Shaping a minibinder against a GNAT family acetyltransferase from Reinekea

A tryptophan on one of the target's helices is the most distinctive residue of this site. Its broad indole ring belongs to a patch of aromatic and aliphatic side chains, bordered by acidic and basic ones. The target is an acetyltransferase (GNAT) family protein from Reinekea, possibly a single domain of it, and the binder is a 65-residue miniprotein. All structures and outcomes described here come from computation, and no affinity has been measured.

Target sequence: MDLELVKATEEGKREIWDLFVPEMKPHVDRIWGWEDGWQINEFNRRYFKLNTSFIVFSNQKLGYVQYSLNEGDTYLNMVILGPAQQGKGLGKKVLRLIQNLQPDKPLKLRCFHVNVRALRFYEVNGFHIIESDDNFVLLQRDT

Starting binder: SEVERAMARIKPKMRKNEKGEPVAYLRVGDEEIAVVLDLEKYTGYEALSAAHRELAKLYLEELRK

Folding the sequences together gives this model.
């Protein structure tokens, strides 16, 4: 399966927001509570500050990624697959695509402690914990 | 730790201050404690988590008064 990353534009913002809210709101509610104004403003700030791209197969948008390419690592801020695309091994392929943007550098991400499904997914995909704080685990997959 | 237990007991609210900066806050008795989110140092949720921890410290200090 040939997945590609297609840079998202302003026109894609609503579609990405509609993927983001259902996936994140339940976890955020469990920790702090969801406040719409802050969430919308911060989402918009991240959208253009980071590299935001659709995950595409055969002209179909399957989800999106949001990442930064840093001198010491690649940082994955967000990876979200649409509900119909989950549980099909696509996440593993997306992680490979992202890491191959800088194949000589580790891939890092933060995951909520409460997001048990995502933590299990990353562990199966070769991530190990490098730091843990009150709300997050910092995970790394080596080169 | 004492701070980690306090974090579990408090659930900060969010607002903007008069400068338009995002602030995490809560009321302790008649007092209000607040922390400005550091969005220069942290990505959004990371900033909220760091502010939650600082509020937990201030919460514990307020209880000792």
């Amino acid at each position: 399966m040939d997945l590609e990353l297609v840079k998202a534009t302003e026109e894609g913002k609503r579609e990405i927001w509609d993927l983001f809210v259902p996936e994140m709101k339940p976890h955020v509610d469990r920790i702090w509570g969801w406040e719409d104004g802050w969430q919308i403003n911060e989402f918009n700030r991240r959208y253009f500050k980071l590299n935001t791209s659709f995950i595409v197969f055969s002209n179909q948008k399957l989800g999106y990624v949001q990442y930064s390419l840093n001198e010491g690592d690649t940082y994955l801020n967000m990876v979200i697959l649409g509900p119909a695309q989950q549980g099909k091994g696509l996440g593993k392929k997306v992680l490979r695509l992202i890491q191959n943007l800088q194949p000589d550098k580790p891939l890092k991400l933060r995951c909520f402690h409460v997001n048990v499904r995502a933590l299990r997914f990353y562990e199966v995909n070769g991530f190990h914990i490098i730091e843990s704080d009150d709300n997050f685990v910092l995970l790394q997959r080596d080169t | 730790s004492e701070v980690e237990r306090a974090m579990a007991r408090i659930k900060p609210k969010m607002r903007k201050n008069e400068k338009g900066e995002p602030v995490a806050y809560l009321r302790v008795g008649d007092e209000e404690i607040a922390v400005v989110l550091d969005l220069e140092k942290y990505t959004g949720y990371e900033a909220l988590s760091a502010a939650h921890r600082e509020l937990a410290k201030l919460y514990l200090e307020e209880l000792r008064k």

In the starting model, the tryptophan, target W32, is surrounded by binder K11 and P12 from a loop and by Y45, L48, S49 and H52 from the second helix. Binder Y45 also reaches a hydrophobic cluster that includes target F20, M24, V28 and F136, while binder E46 and R53 form salt bridges with target R110 and D134. Each design is made from the working design, the best so far, and compared with it. Changes always refer to binder residues.

The variant carrying M14->E and R53->Y is predicted to bind worse and is dropped. M14, on the first strand, lies against target E35 and W38, and R53 pairs with target D134. The variant cannot be placed reliably, so its new contacts are unknown. An acid beside E35 and the loss of a salt bridge are both plausible costs, but their effects cannot be separated.

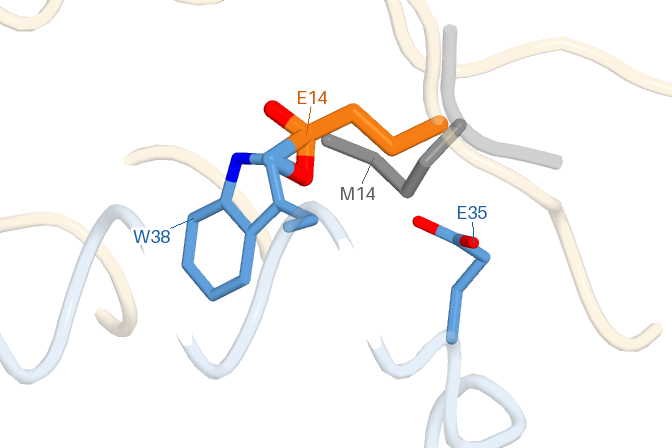
M14->E beside target E35 and W38, with the old side chain in gray, the new one in orange and target residues in blue. Each close-up shows one of several predicted models, with close polar atoms joined by dashes; the description keeps to bonds found in a majority of the models.

If L48->Y is introduced, predicted binding stays about the same. The leucine rests against target W32; the tyrosine keeps that contact and also touches and hydrogen-bonds to target W38. Elsewhere some contacts form and others vanish, including the backbone hydrogen bond from binder G44 to target E42. Gains and losses appear to cancel, and L48 stays.

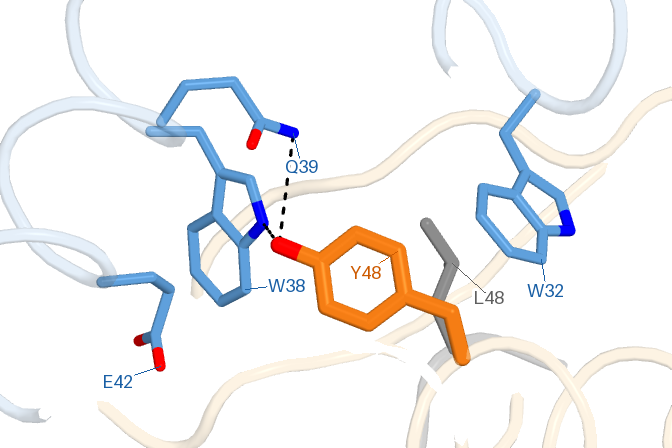
L48->Y with target W32, W38, Q39 and E42.

With E46->W and S49->V, modelled binding deteriorates relative to the working design. Both positions lie on the second helix, where E46 pairs with target R110 and S49 hydrogen-bonds to target N135 while touching W32 and F136. Neither replacement can make those polar bonds, which may explain the result, but the variant's placement is too uncertain to say. The pair is discarded.

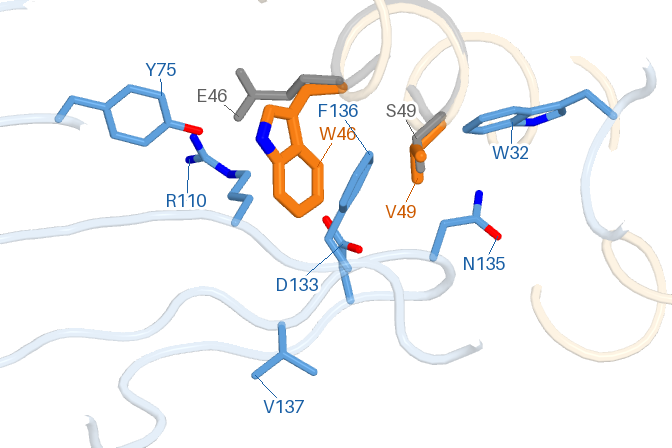
E46->W and S49->V laid onto the earlier design's pose, near target W32, R110, N135 and F136.

The H52->K variant is predicted to bind far worse and is set aside. The histidine, on the second helix, both lies against target W32 and hydrogen-bonds to it. No dependable arrangement emerges with lysine, whose flexible, charged chain is probably a poor substitute for a compact polar ring.

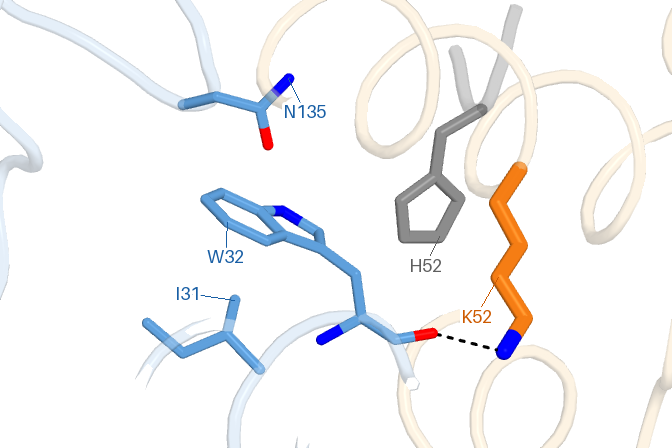
H52->K with target I31, W32 and N135.

When E46->W is introduced alone, the prediction is a large impairment. The glutamate's salt bridge to target R110 gives way to a bulky, neutral ring, and the model finds no convincing complex. This change is therefore damaging without S49->V, probably through lost charge pairing, added bulk or both. E46 is retained.

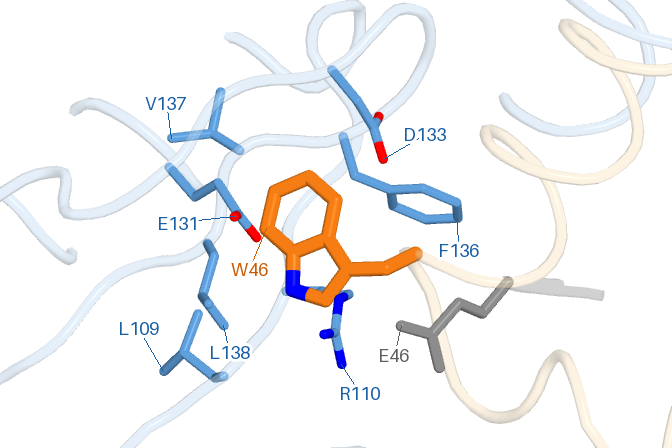
E46->W laid onto the earlier design's pose, near target R110, D133 and F136.

For A8->K together with L39->Q, computed binding improves greatly, and both changes enter the working design. Position 8, on the first helix, has no persistent contact with the target as either residue. In the loop before the second helix, L39 only grazes target E42 and R45, whereas glutamine hydrogen-bonds to E42. An amide suits such charged surroundings, although this design alone cannot divide the credit.

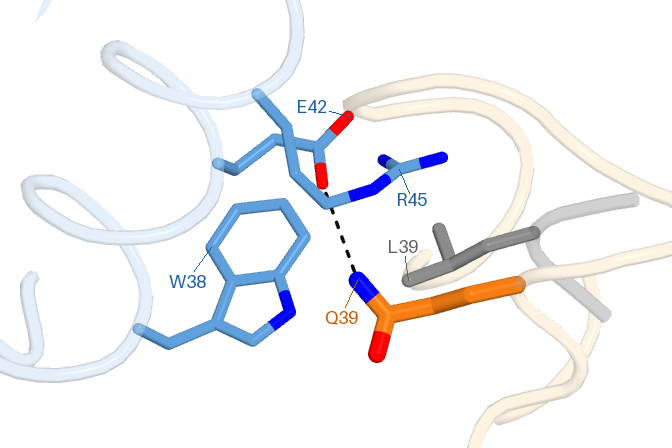
L39->Q with target W38, E42 and R45.

The Q39->L variant is predicted to bind worse, so the glutamine stays. Restoring leucine removes the hydrogen bond to target E42 and leaves only glancing contact with E42 and R45. Because binder K8 is still present, this reversal shows that the glutamine itself contributes, without excluding a share for the lysine.

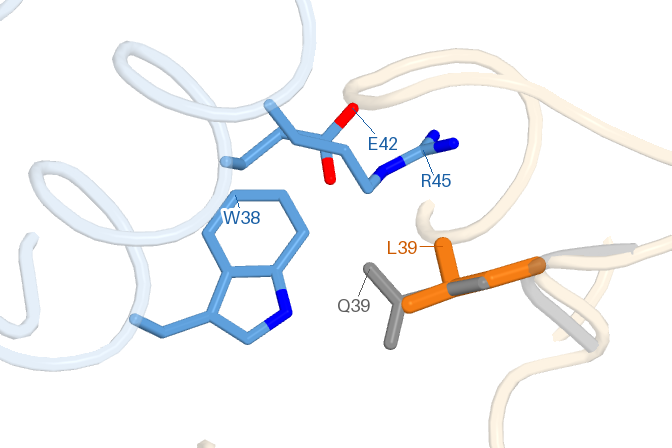
Q39->L with target W38, E42 and R45.

If E4->N is introduced, no real change in binding is expected. E4, on the first helix, places its negative charge near that of target D134, while the neutral asparagine merely brushes that residue. Any repulsion seems to cost little here, and the working design keeps E4.

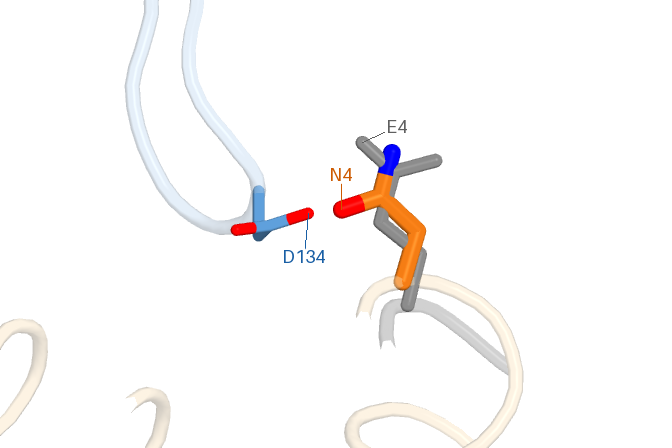
E4->N with target D134.

With L48->A, predicted binding deteriorates sharply and the change is rejected. In the working design the leucine spans target W32 and W38, but alanine reaches only W32. Binder M14 also loses touch with target E35, although binder Q39 gains contact with target R45. Given that tyrosine was tolerated earlier, position 48 seems to need enough bulk to fill the space between the tryptophans.

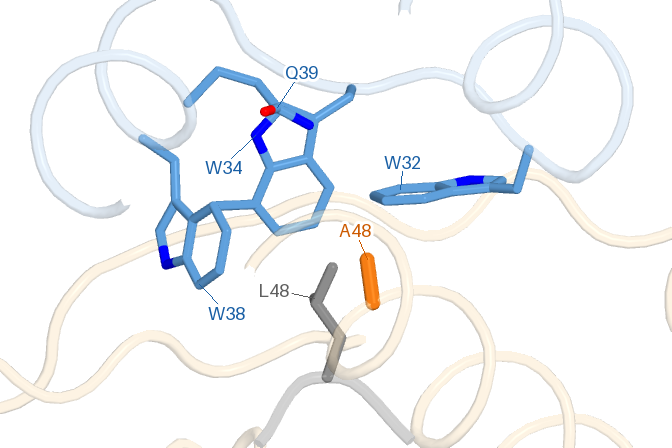
L48->A with target W32, W34, W38 and Q39.

The G44->K variant is modelled as a far weaker binder and is dropped. The glycine, just before the second helix, makes a backbone hydrogen bond to target E42, whereas lysine forms no lasting contact. The binder shifts, losing the hydrogen bond from its K11 to the backbone of target D29 and the contact between its M14 and target E35. The loop may lack room for a long side chain, or may need glycine's backbone freedom.

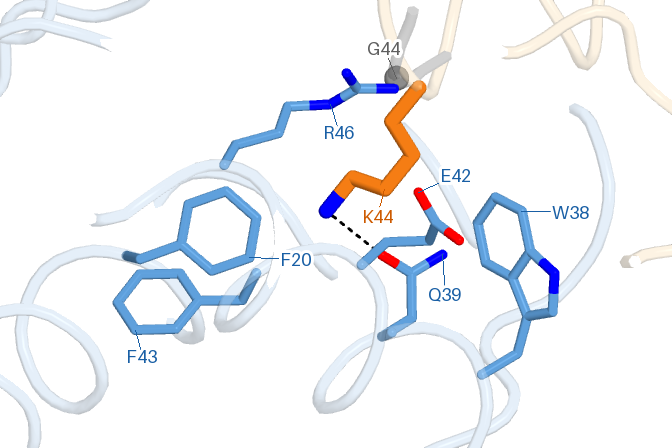
G44->K with target W38, Q39, E42 and R46.

If P12->A and E46->Y are introduced together, binding is predicted to be greatly impaired. P12 makes only light contact with target W32, while E46 holds the salt bridge to target R110. The variant has no trustworthy placement and is not kept. The result resembles that of the other aromatic residue at position 46, though losing proline's rigidity could also matter.

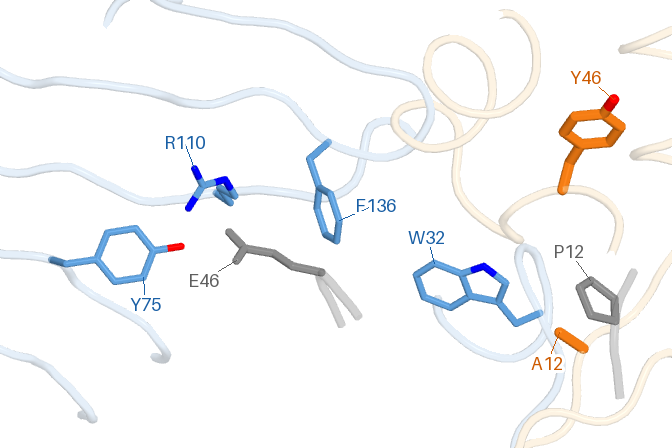
P12->A and E46->Y laid onto the earlier design's pose, near target W32, Y75, R110 and F136.

For P22->S, computed binding improves, and the serine is carried forward. Proline, on the second strand, simply rests against target W38; serine keeps that contact and hydrogen-bonds to both W38 and target E42. Nearby, binder K16 gains a salt bridge to E42, and binder T43 gains a backbone hydrogen bond to target R45 and contact with target L50. These apparently outweigh the losses, which include the bond from binder G44 to E42. A small polar residue seems well matched to a spot where an indole and a carboxylate both offer hydrogen bonds.

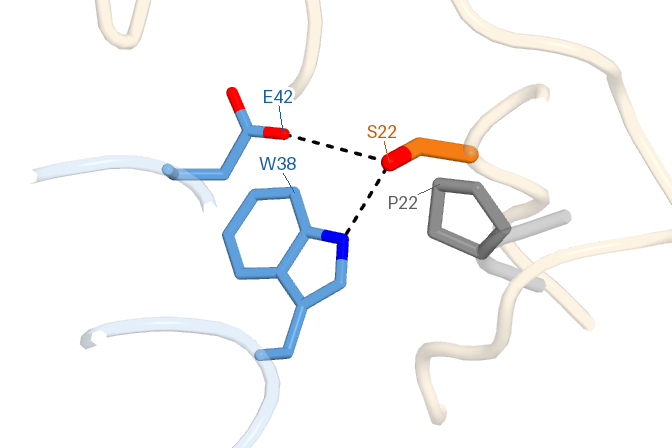
P22->S with target W38 and E42.

The variant combining Q39->I and Y45->W is predicted to bind far worse and is discarded. Isoleucine gives up the glutamine's hydrogen bond to target E42 and its contact with target R45. Tryptophan keeps the tyrosine's hydrophobic neighbours and its hydrogen bond to target Q39, and also reaches target W38, M78 and F112. However, the K16 salt bridge and the T43 backbone bond on the binder disappear. The wider hydrophobic contact does not rescue the pair, but the tryptophan's own effect is unresolved.

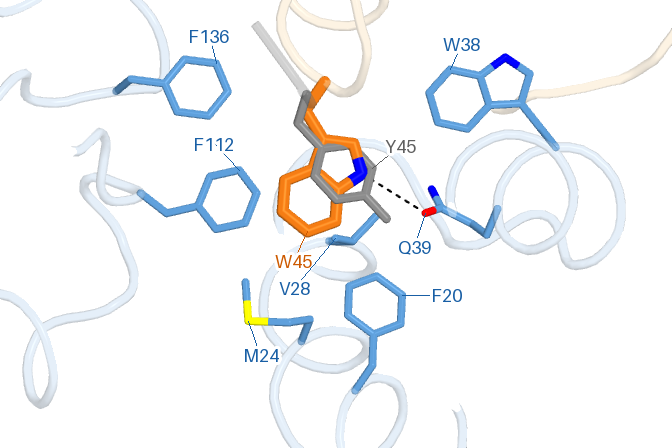
Y45->W with target F20, M24, V28, W38, Q39, F112 and F136.

When H52->K is introduced into the current working design, the prediction is again a large impairment. The histidine's ring contact and hydrogen bond with target W32 are given up, and the binder cannot be positioned with any certainty. The improvements elsewhere evidently do not compensate, so H52 stays.

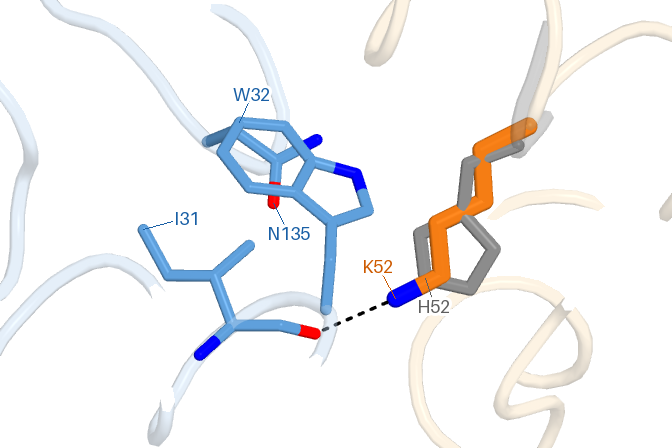
H52->K beside target I31, W32 and N135.

With Q39->D, modelled binding deteriorates and the change is not adopted. Aspartate only skims target R45 and K49, and the hydrogen bond to target E42 is lost. Binder G44 regains its bond to E42, but binder K16 and T43 lose their polar links. Polarity alone seems insufficient, since a short, negative side chain cannot replace the amide as a donor to glutamate.

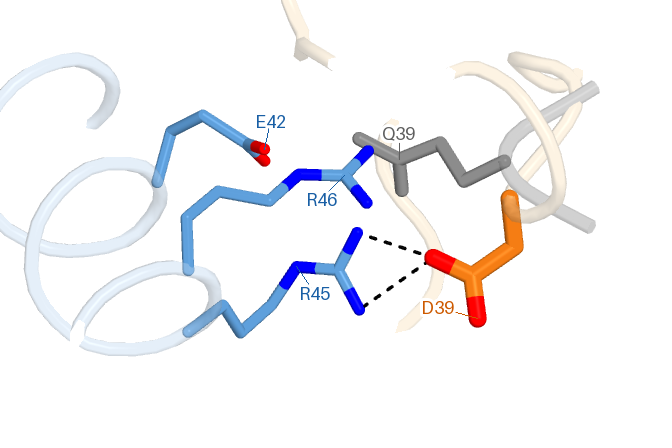
Q39->D with target E42, R45 and R46.

The L37->Y variant is expected to bind far worse and is dropped. Both residues lie against target W38 from a binder loop, so the direct contact looks unchanged. Yet binder S22 loses its hydrogen bond and contact with W38, and binder K16 loses its salt bridge to target E42, despite small gains elsewhere. The larger ring probably disturbs its neighbours' fit around W38.

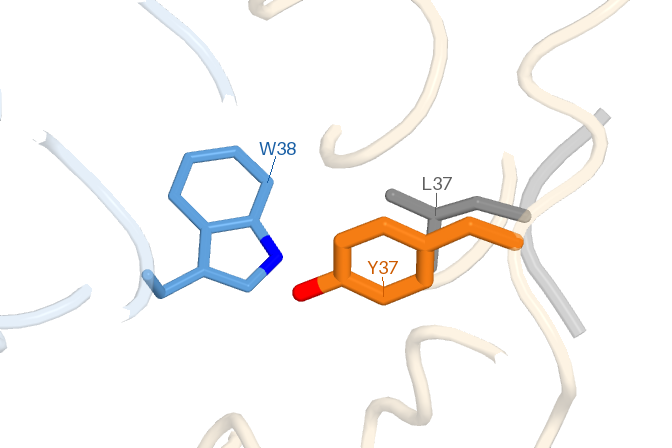
L37->Y with target W38.

If I33->V is introduced, predicted binding improves, and valine joins the working design. This position on the third strand has no sustained contact with the target before or after, so the contacts do not explain the gain. A subtle adjustment within the binder's own fold is one possibility.

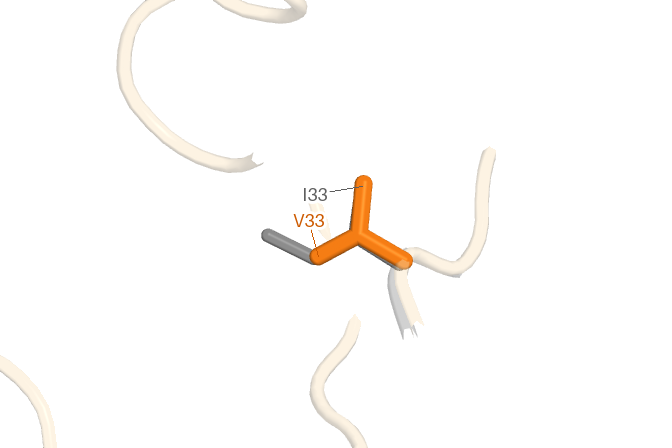
I33->V, with no target residue close enough to be drawn.

For Q39->I alone, computed binding deteriorates sharply, and the glutamine is kept. Isoleucine cannot hydrogen-bond to target E42 and only brushes target R45 and K49. Binder H52 gains a hydrogen bond to target N135, but the polar links from binder K16, S22 and T43 to target E42, W38 and R45 are lost. The glutamine thus appears to support a wider network, and the earlier pairing of isoleucine with Y45->W says little against the tryptophan.

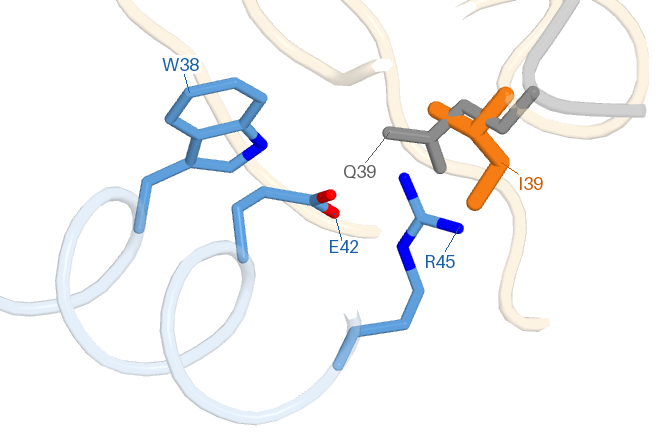
Q39->I with target W38, E42 and R45.

The K13->R variant brings neither gain nor loss in predicted binding. Lysine, on the first strand, hardly reaches target E35, whereas arginine forms a salt bridge with it. Such a pair may add little when it has to compete with water, and K13 is retained.

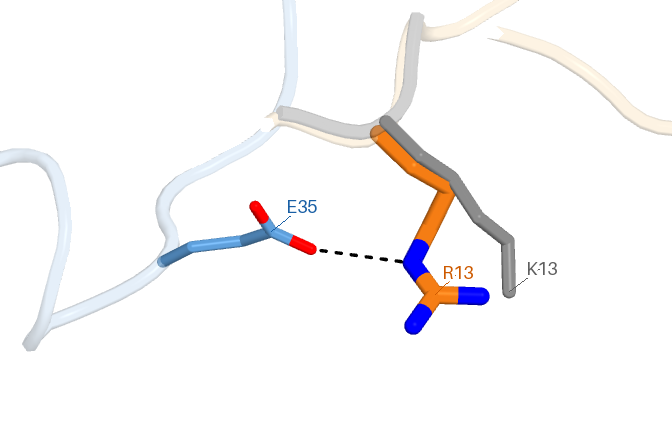
K13->R with target E35.

The best design overall carries A8->K, P22->S, I33->V and L39->Q. It is predicted to bind far better than the starting design, and its interface is modelled with confidence.

Final binder: SEVERAMKRIKPKMRKNEKGESVAYLRVGDEEVAVVLDQEKYTGYEALSAAHRELAKLYLEELRK

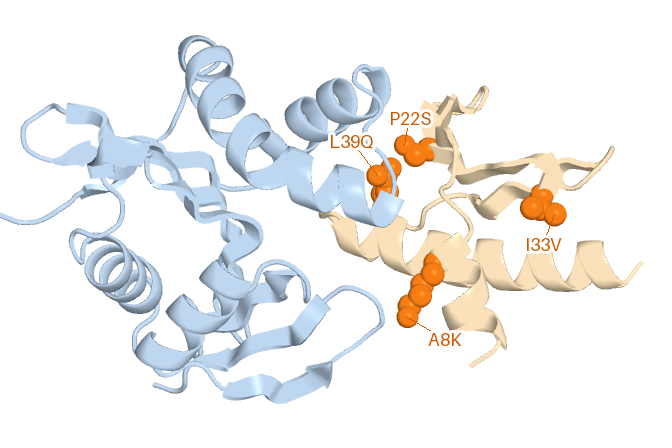
The whole final complex, with the target in pale blue, the binder in pale orange and side chains that differ from the start as orange spheres.

Against this target, the predictions favor a binder that encloses target W32 and W38 and surrounds them with well-placed polar partners. On the binder's second helix, they favor histidine at 52 against W32, a substantial side chain such as leucine at 48 between the tryptophans, and glutamate at 46 facing target R110. Binder Y45 fills the hydrophobic cluster, and binder S49 and R53 bond to target N135 and D134, although none of these was changed alone.

Around target W38 and E42, the predictions favor a hydrogen-bonding amide at binder position 39, a small hydroxyl at 22, leucine at 37 and glycine at 44, with binder K16 pairing with E42. Away from the interface, they prefer valine to isoleucine at 33, for reasons that remain unclear.

The changes they disfavor are aromatic residues at binder position 46, lysine at 44 or 52, alanine at 48, tyrosine at 37, and aliphatic or acidic residues at 39. Adjusting the charge interactions of binder positions 4 and 13 makes little predicted difference, and an added contact is no assurance of a gain, especially when neighbouring bonds are lost in exchange.